Designing a minibinder against MazF

The target is the mRNA interferase MazF from unclassified Candidatus Kentron.

Target sequence: MPSMTTQPGKSGTKKVDEKYHLMSFSNFLIILFRIFRESDYNFGDVVLVGFPVTDLQTVKKRPAVAISRKTYQQNRPDVISMAVTSRIRQPLATGEAMLKDWQVAGLARPSVLNPLIATLAQKRIVKVMGRLSVADMAVLDVLIQTIFGNSLHE

Starting binder sequence: DDEDDEEEKERFLEQLISFSDRLSRGDLSKEELRRYKDFFSRVIKKRGEEDLLSGLNYHFKQIL

Structure prediction before any mutation:
Amino acid sequence: MPSMTTQPGKSGTKKVDEKYHLMSFSNFLIILFRIFRESDYNFGDVVLVGFPVTDLQTVKKRPAVAISRKTYQQNRPDVISMAVTSRIRQPLATGEAMLKDWQVAGLARPSVLNPLIATLAQKRIVKVMGRLSVADMAVLDVLIQTIFGNSLHE
Amino acid sequence: DDEDDEEEKERFLEQLISFSDRLSRGDLSKEELRRYKDFFSRVIKKRGEEDLLSGLNYHFKQIL
Repeated sequence: MPSMTTQPGKSGTKKVDEKYHLMSFSNFLIILFRIFRESDYNFGDVVLVGFPVTDLQTVKKRPAVAISRKTYQQNRPDVISMAVTSRIRQPLATGEAMLKDWQVAGLARPSVLNPLIATLAQKRIVKVMGRLSVADMAVLDVLIQTIFGNSLHE
Repeated sequence: DDEDDEEEKERFLEQLISFSDRLSRGDLSKEELRRYKDFFSRVIKKRGEEDLLSGLNYHFKQIL
């Protein structure tokens, strides 16, 4: 059984202070980030990811698609993402796929899904830019099935 | 005003990313800590988040 928290013997002053004083600074910063971002995101959402640049103390930002589920993300500090690039090759490289409705997804230029898949800290997502269209969601589904093996389709 | 709030939110999150990274590496002077604290405090206070402001002040006090 959890015991009662350290009780009133300490100071007995303000109620407002206890919640955020009882956690580490790191955890407090995570909470700040979640509160100010305000957005949840799911598989198929286009997110803007911030990357601190070593020794320059600046933040570069790049779009990516969330490819993990919201329920996975809600219980973890991370997200699994696939890169998006406006650098379009002819022909597309193996594993790349064209996004048809890039404007609706919140992207500024014609773009492709790039099979550069990474696990990223959720605190690096600065905002949700938009969501893949139904058609582009289907493209993402096919791409994932193409890239990852499964024991049933050998 | 809504546009300004979104820009400020984006800046806040960017500064949080930078601050968290530098804090984890011990790469912050006391002057820099004060500048981050002042910026975060101003934004949190503007949004009326008194519990968060109290928490922010508490945690910065431990390292300043």

Nothing here has been tested at the bench: all structures and all effects on binding are a model's predictions.

1. Lys9Arg leaves predicted affinity essentially unchanged. Like lysine, arginine lies against the target's Phe36 and forms a salt bridge with Glu38, against which it now also packs. Elsewhere, binder His59 loses its hydrogen bond to the backbone of target Met23. The starting design remains the parent, the best design so far, on which the next mutation is made.

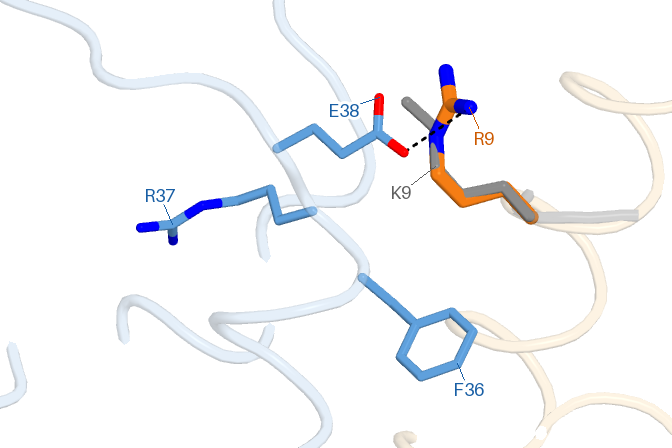
Lys9Arg beside target Phe36, Arg37 and Glu38, with the old side chain gray, the new one orange and target residues blue. The close-ups each come from a single predicted structure, whose polar contacts are dashed; the text follows the consensus of the predictions, so the two can differ.

2. Leu56Met is computed to be neutral. Both side chains rest on the target's Phe28, which suggests that a branched or a flexible hydrophobic group serves equally well at this site in the binder's third helix. Leucine stays.

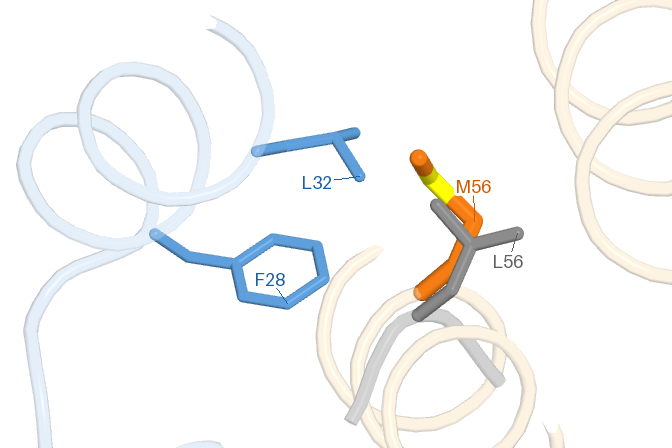
Leu56Met near target Phe28 and Leu32.

3. Leu16Val/Leu52Trp comes out far behind in the prediction and is discarded. In the parent, Leu16 contacts target Leu32 and Phe33, while Leu52 fits against Tyr20, Leu32 and Ile35. The variant cannot be placed reliably on the target. Valine may be too short or tryptophan too bulky for this hydrophobic surface, but the step cannot separate the two.

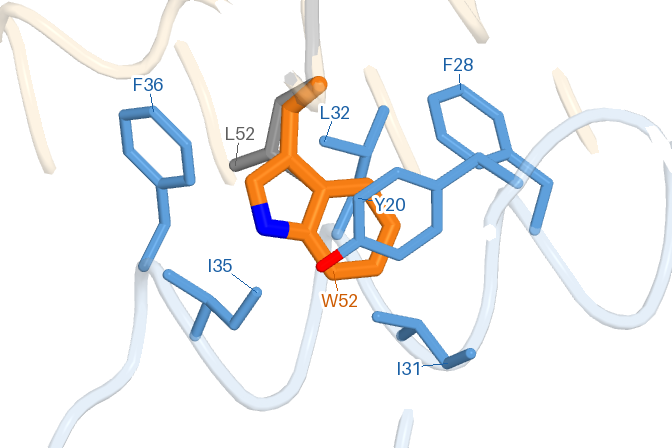
Leu52Trp, overlaid on the parent's pose, near target Tyr20, Leu32 and Ile35.

4. With His59Trp, predicted affinity decreases. Histidine, in the third helix, packs against target Ser24, Phe25 and Phe28 and hydrogen-bonds to the backbone of Tyr20 and Met23. Tryptophan keeps the packing and extends it to Met23, but makes neither bond, and binder Ser54 loses its backbone hydrogen bond to target His21. The smaller ring probably suits these polar groups better, and it is retained.

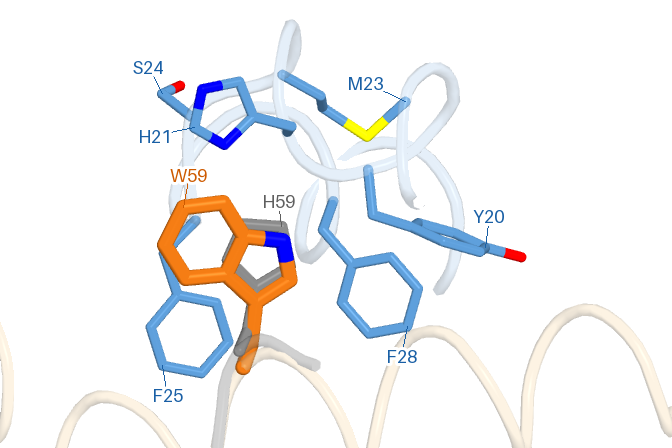
His59Trp among target Tyr20, Met23, Ser24, Phe25 and Phe28.

5. Asp27Leu scores level with the parent. This loop aspartate has no stable partner on the target, and leucine only grazes target Leu56. New contacts appear nearby, including a salt bridge from binder Asp21 to target Arg124, but they bring no net benefit. The mutation is not kept.

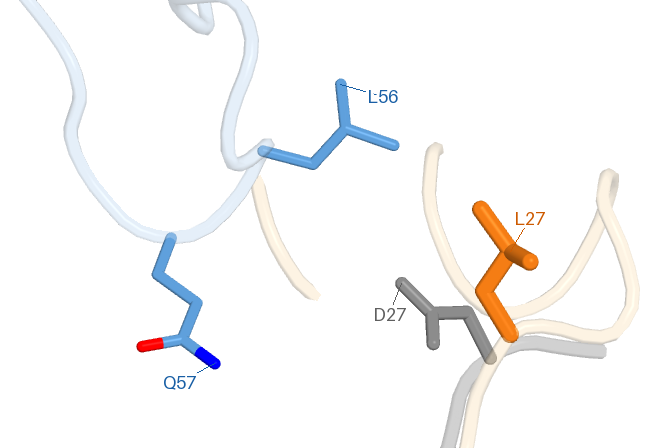
Asp27Leu near target Leu56 and Gln57.

6. Phe19Leu makes little difference to predicted affinity. Phenylalanine in the first helix spans target Phe25 and Leu29, whereas leucine reaches only Leu29. The aromatic ring thus seems dispensable when a sizable hydrophobic group replaces it. The parent is unchanged.

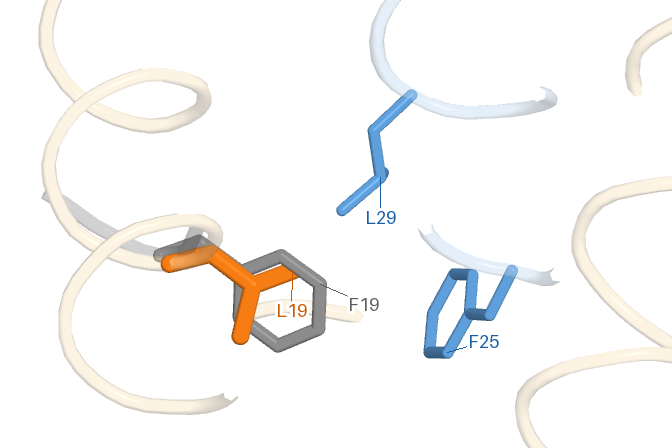
Phe19Leu beside target Phe25 and Leu29.

7. Ile17Met is computed to be favorable and becomes the new parent. Methionine preserves the contacts of isoleucine with target Phe33, Pro52 and Arg124 and also reaches Gly50. A turn along the first helix, binder Asp21 leaves Pro52 and forms salt bridges with target Lys123 and Arg124. The longer, unbranched side chain plausibly fits better against the target's strand, letting the neighboring charges pair up.

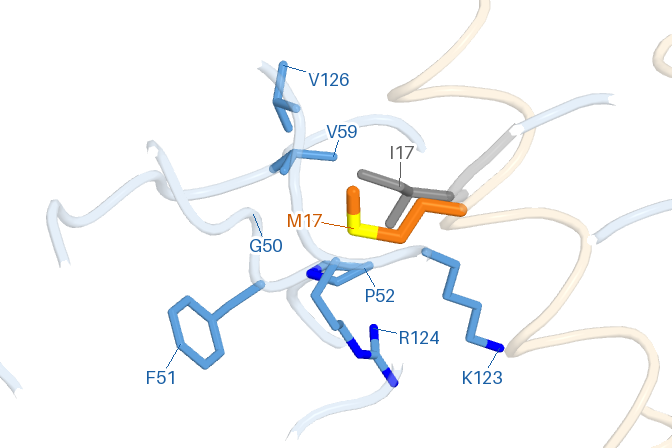
Ile17Met near target Gly50, Pro52, Val59 and Arg124.

8. Phe12Met/Arg25Leu neither gains nor loses in the prediction. Methionine takes over the contact of phenylalanine with target Phe36. Arg25 has no lasting target contact, and its replacement just brushes target Leu56. Binder Leu52 gains packing on target Phe28, while binder Arg47 loses its salt bridge to Glu38. The pair is tolerated but not adopted.

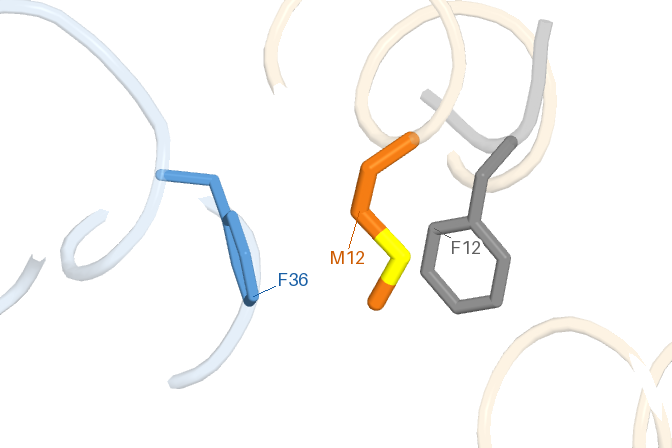
Phe12Met against target Phe36.

9. Arg22Tyr is markedly inferior by the score and is dropped. Arginine, in the first helix, rests against target Leu56; with tyrosine, the model finds no dependable binding arrangement. A rigid ring may fit poorly where a flexible, charged chain lay, although so modest a contact does not account for the size of the loss.

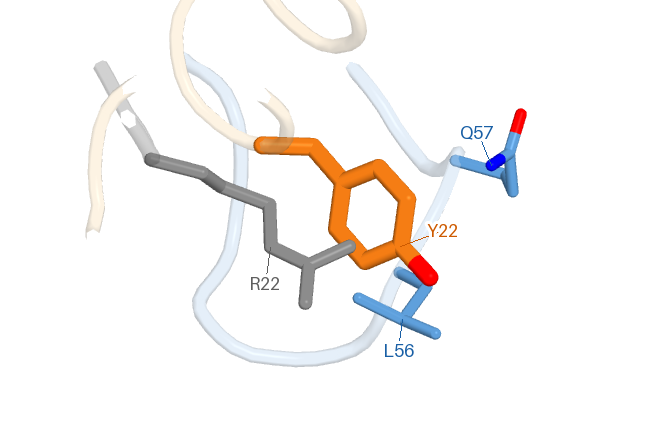
Arg22Tyr, overlaid on the parent's pose, near target Leu56 and Gln57.

10. Lys9His/Ser54Asp is computed to be unfavorable. His9 stays against target Phe36 and hydrogen-bonds to its backbone, but forms no salt bridge with Glu38, and binder Arg47 loses its bridge to that glutamate too. Asp54 touches target Val16 and keeps a hydrogen bond to His21, though not the backbone bond that serine makes. Leaving Glu38 unpaired is a likely cost, but either mutation could be responsible. Neither is kept.

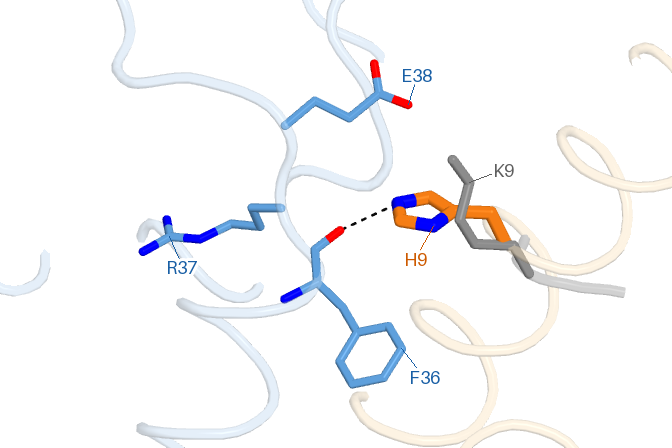
Lys9His beside target Phe36, Arg37 and Glu38.

11. Lys9Arg, now on the Met17 parent, increases predicted affinity and is carried forward. Arginine retains the Phe36 contact and Glu38 salt bridge on the target, adds packing on Glu38, and hydrogen-bonds to the backbone of Phe36. Its guanidinium group can serve several acceptors at once. In step 1 the backbone bond is absent and the mutation neutral, so its value appears to depend on the surrounding design.

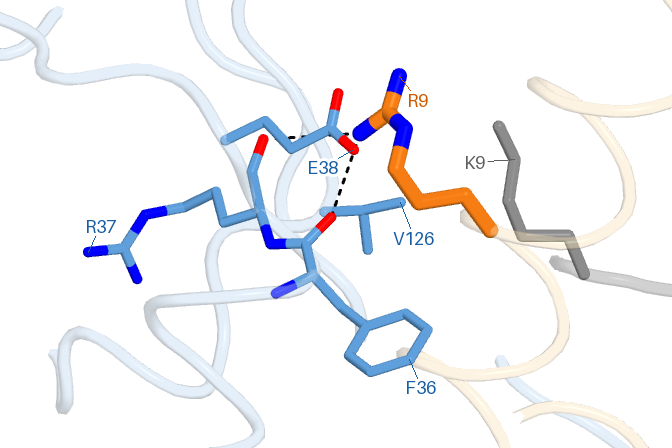
Lys9Arg near target Phe36, Arg37, Glu38 and Val126.

12. Predicted affinity decreases sharply with Phe12Tyr. The ring still meets target Phe36, and tyrosine adds a hydrogen bond to the backbone of Leu32. However, binder Leu13 loses contact with target Phe33 and Arg37, and Arg9 no longer packs on Glu38. Accommodating a hydroxyl in this nonpolar patch may displace the first helix, consistent with the tolerance of methionine in step 8. Phenylalanine remains.

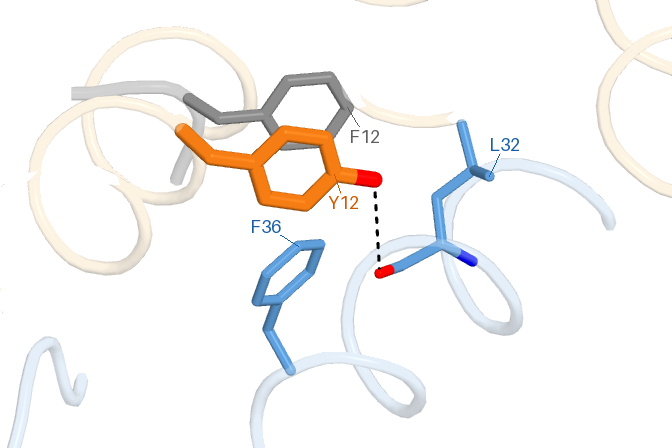
Phe12Tyr beside target Leu32 and Phe36.

13. Phe19Ala/Ile44Glu is computed to be strongly unfavorable and is rejected. No trustworthy complex emerges. Alanine removes most of the side chain that covers target Phe25 and Leu29, while glutamate puts a charge in the second helix where isoleucine meets target Phe36. Both reduce hydrophobic character at the interface, and their separate costs are unknown.

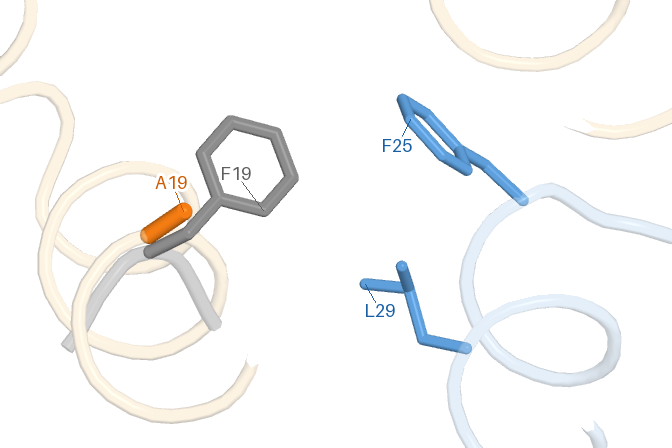
Phe19Ala, overlaid on the parent's pose, near target Phe25 and Leu29.

14. Gln15Ala falls far behind the parent in the prediction. Glutamine only skims target Gln57, and alanine has no persistent partner. Binder Asp21 also loses its salt bridge to target Lys123. These small changes do not explain so large an effect, particularly as alanine generally suits a helix. Glutamine is retained.

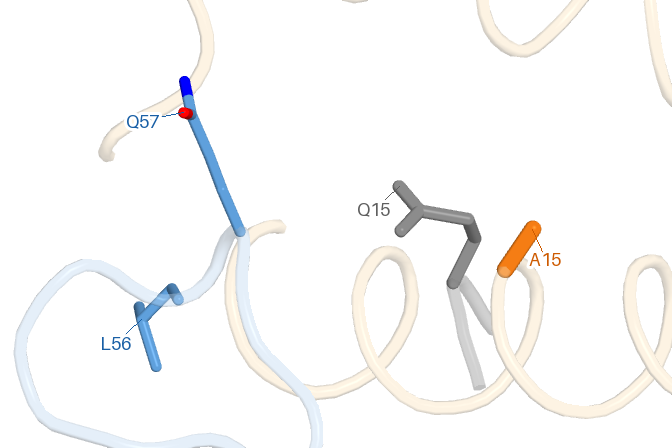
Gln15Ala near target Leu56 and Gln57.

15. Leu52Tyr causes a large decrease in predicted affinity and is set aside. Tyrosine keeps the contacts of leucine with target Tyr20, Leu32 and Ile35 and adds Ile31, so lost contacts are not the explanation. The site may be too confined for a large aromatic side chain, an inference that also fits the Trp52 variant in step 3.

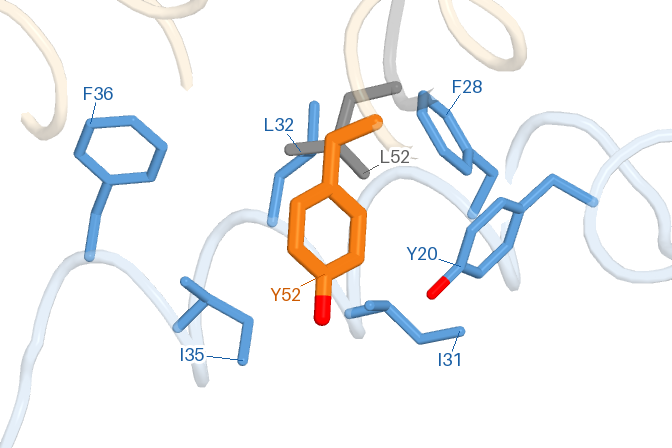
Leu52Tyr among target Tyr20, Ile31, Leu32 and Ile35.

16. Asp21Gln/His59Trp is much inferior by the score. Neutral glutamine gives up the salt bridges to target Lys123 and Arg124. Tryptophan keeps the hydrogen bond to the backbone of target Tyr20 but not that to Met23. The binder shifts on the target, and its Arg9 separates from Glu38. His59Trp is unfavorable alone in step 4; losing the acid probably adds to the cost, though that mutation is not isolated. The parent stands.

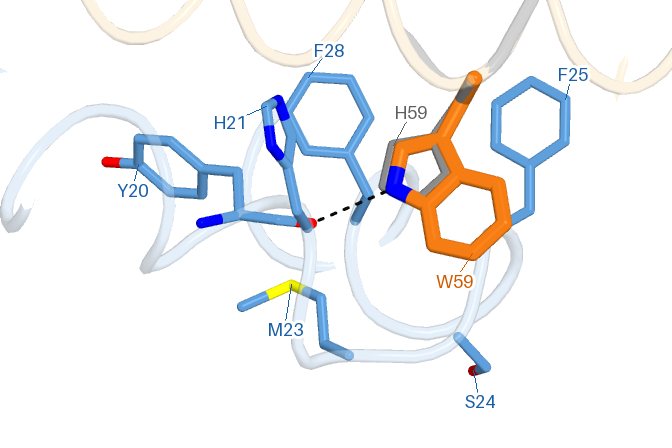
His59Trp, with the parent overlaid on the variant's pose, near target Tyr20, Met23, Phe25 and Phe28.

17. Ser24Glu comes out ahead in the prediction and becomes the parent. Serine makes no steady contact with the target, whereas glutamate reaches Lys123 and forms a salt bridge. Roughly a helical turn from binder Asp21, it places another acid opposite the same basic patch. This charge complementarity probably outweighs the lost contact between binder Leu13 and target Arg37.

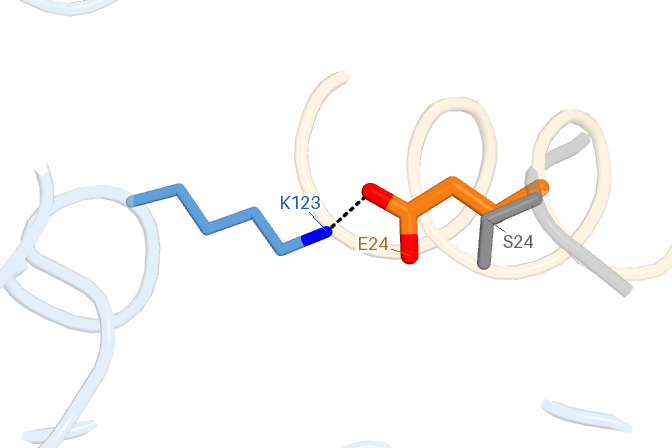
Ser24Glu beside target Lys123.

18. For Ser54Arg, the computed effect is negligible. This third-helix position exchanges hydrogen bonds with target His21 for a salt bridge with Asp17, while binder His59 loses its bond to the backbone of target Met23. The gains and losses seem to cancel, and serine stays.

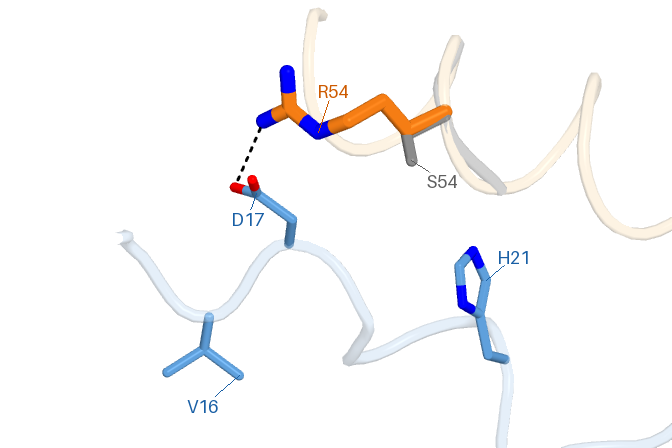
Ser54Arg near target Val16, Asp17 and His21.

19. Glu10Ile/Ser18Val is superior by the score and is adopted. Glu10 packs against target Val126 and Lys127 and forms a salt bridge with the latter; isoleucine makes only glancing contact with these and Lys61. At position 18, serine's packing and backbone hydrogen bond with target Leu56 give way to valine's packing on Pro52. Binder Met17 also reaches target Val59. Better hydrophobic coverage of the target's strands may explain the gain, but neither mutation can be credited alone.

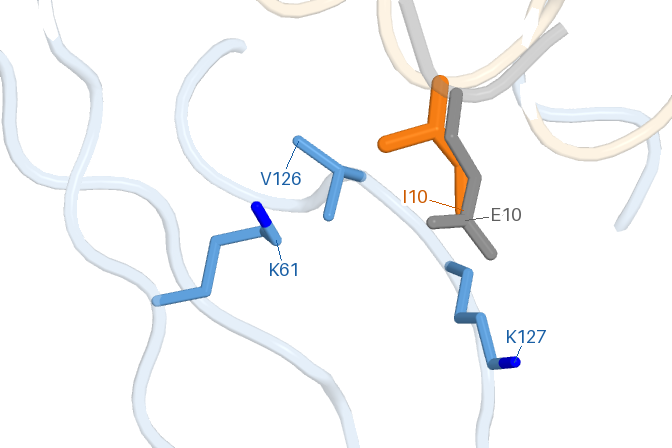
Glu10Ile near target Lys61, Val126 and Lys127.

The best design carries Lys9Arg/Glu10Ile/Ile17Met/Ser18Val/Ser24Glu. It comes out far ahead of the starting binder in the prediction, and its interface is modelled with confidence.

Final binder sequence: DDEDDEEERIRFLEQLMVFSDRLERGDLSKEELRRYKDFFSRVIKKRGEEDLLSGLNYHFKQIL

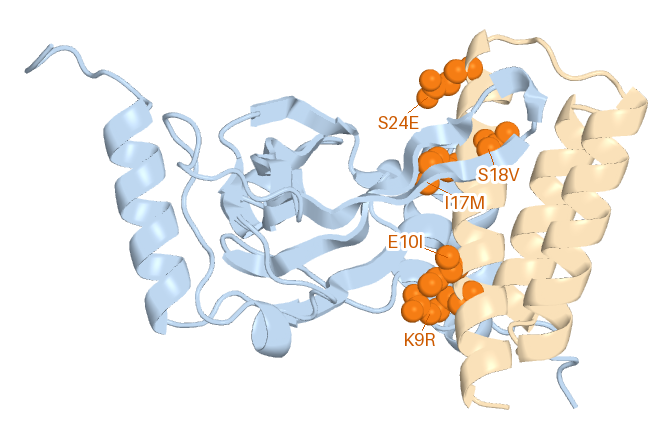
The final complex, with the target pale blue, the binder pale orange and side chains that differ from the start shown as orange spheres.

The predictions favor a binder that covers the target's hydrophobic helical face, from Phe25 to Phe36, with nonpolar side chains of suitable size. Binder Phe12, Leu13, Leu16, Phe19, Ile44, Leu52 and Leu56 supply much of this surface, with leucine tolerated at 19 and methionine at 56. Flexible Met17 extends the packing toward target Gly50 and Pro52, alongside Val18.

Around this core, the predictions favor complementary polar groups: arginine at binder position 9 for target Glu38 and the Phe36 backbone, acids at 21 and 24 for the Lys123 and Arg124 patch, and histidine at 59 for the backbone of Tyr20 and Met23. They disfavor tyrosine at 12, 22 or 52, tryptophan at 59, alanine at 15, and stripping hydrophobic character from 19 and 44 together. An added contact is not enough in itself: the favored side chains fit their sites while leaving the main hydrophobic packing intact.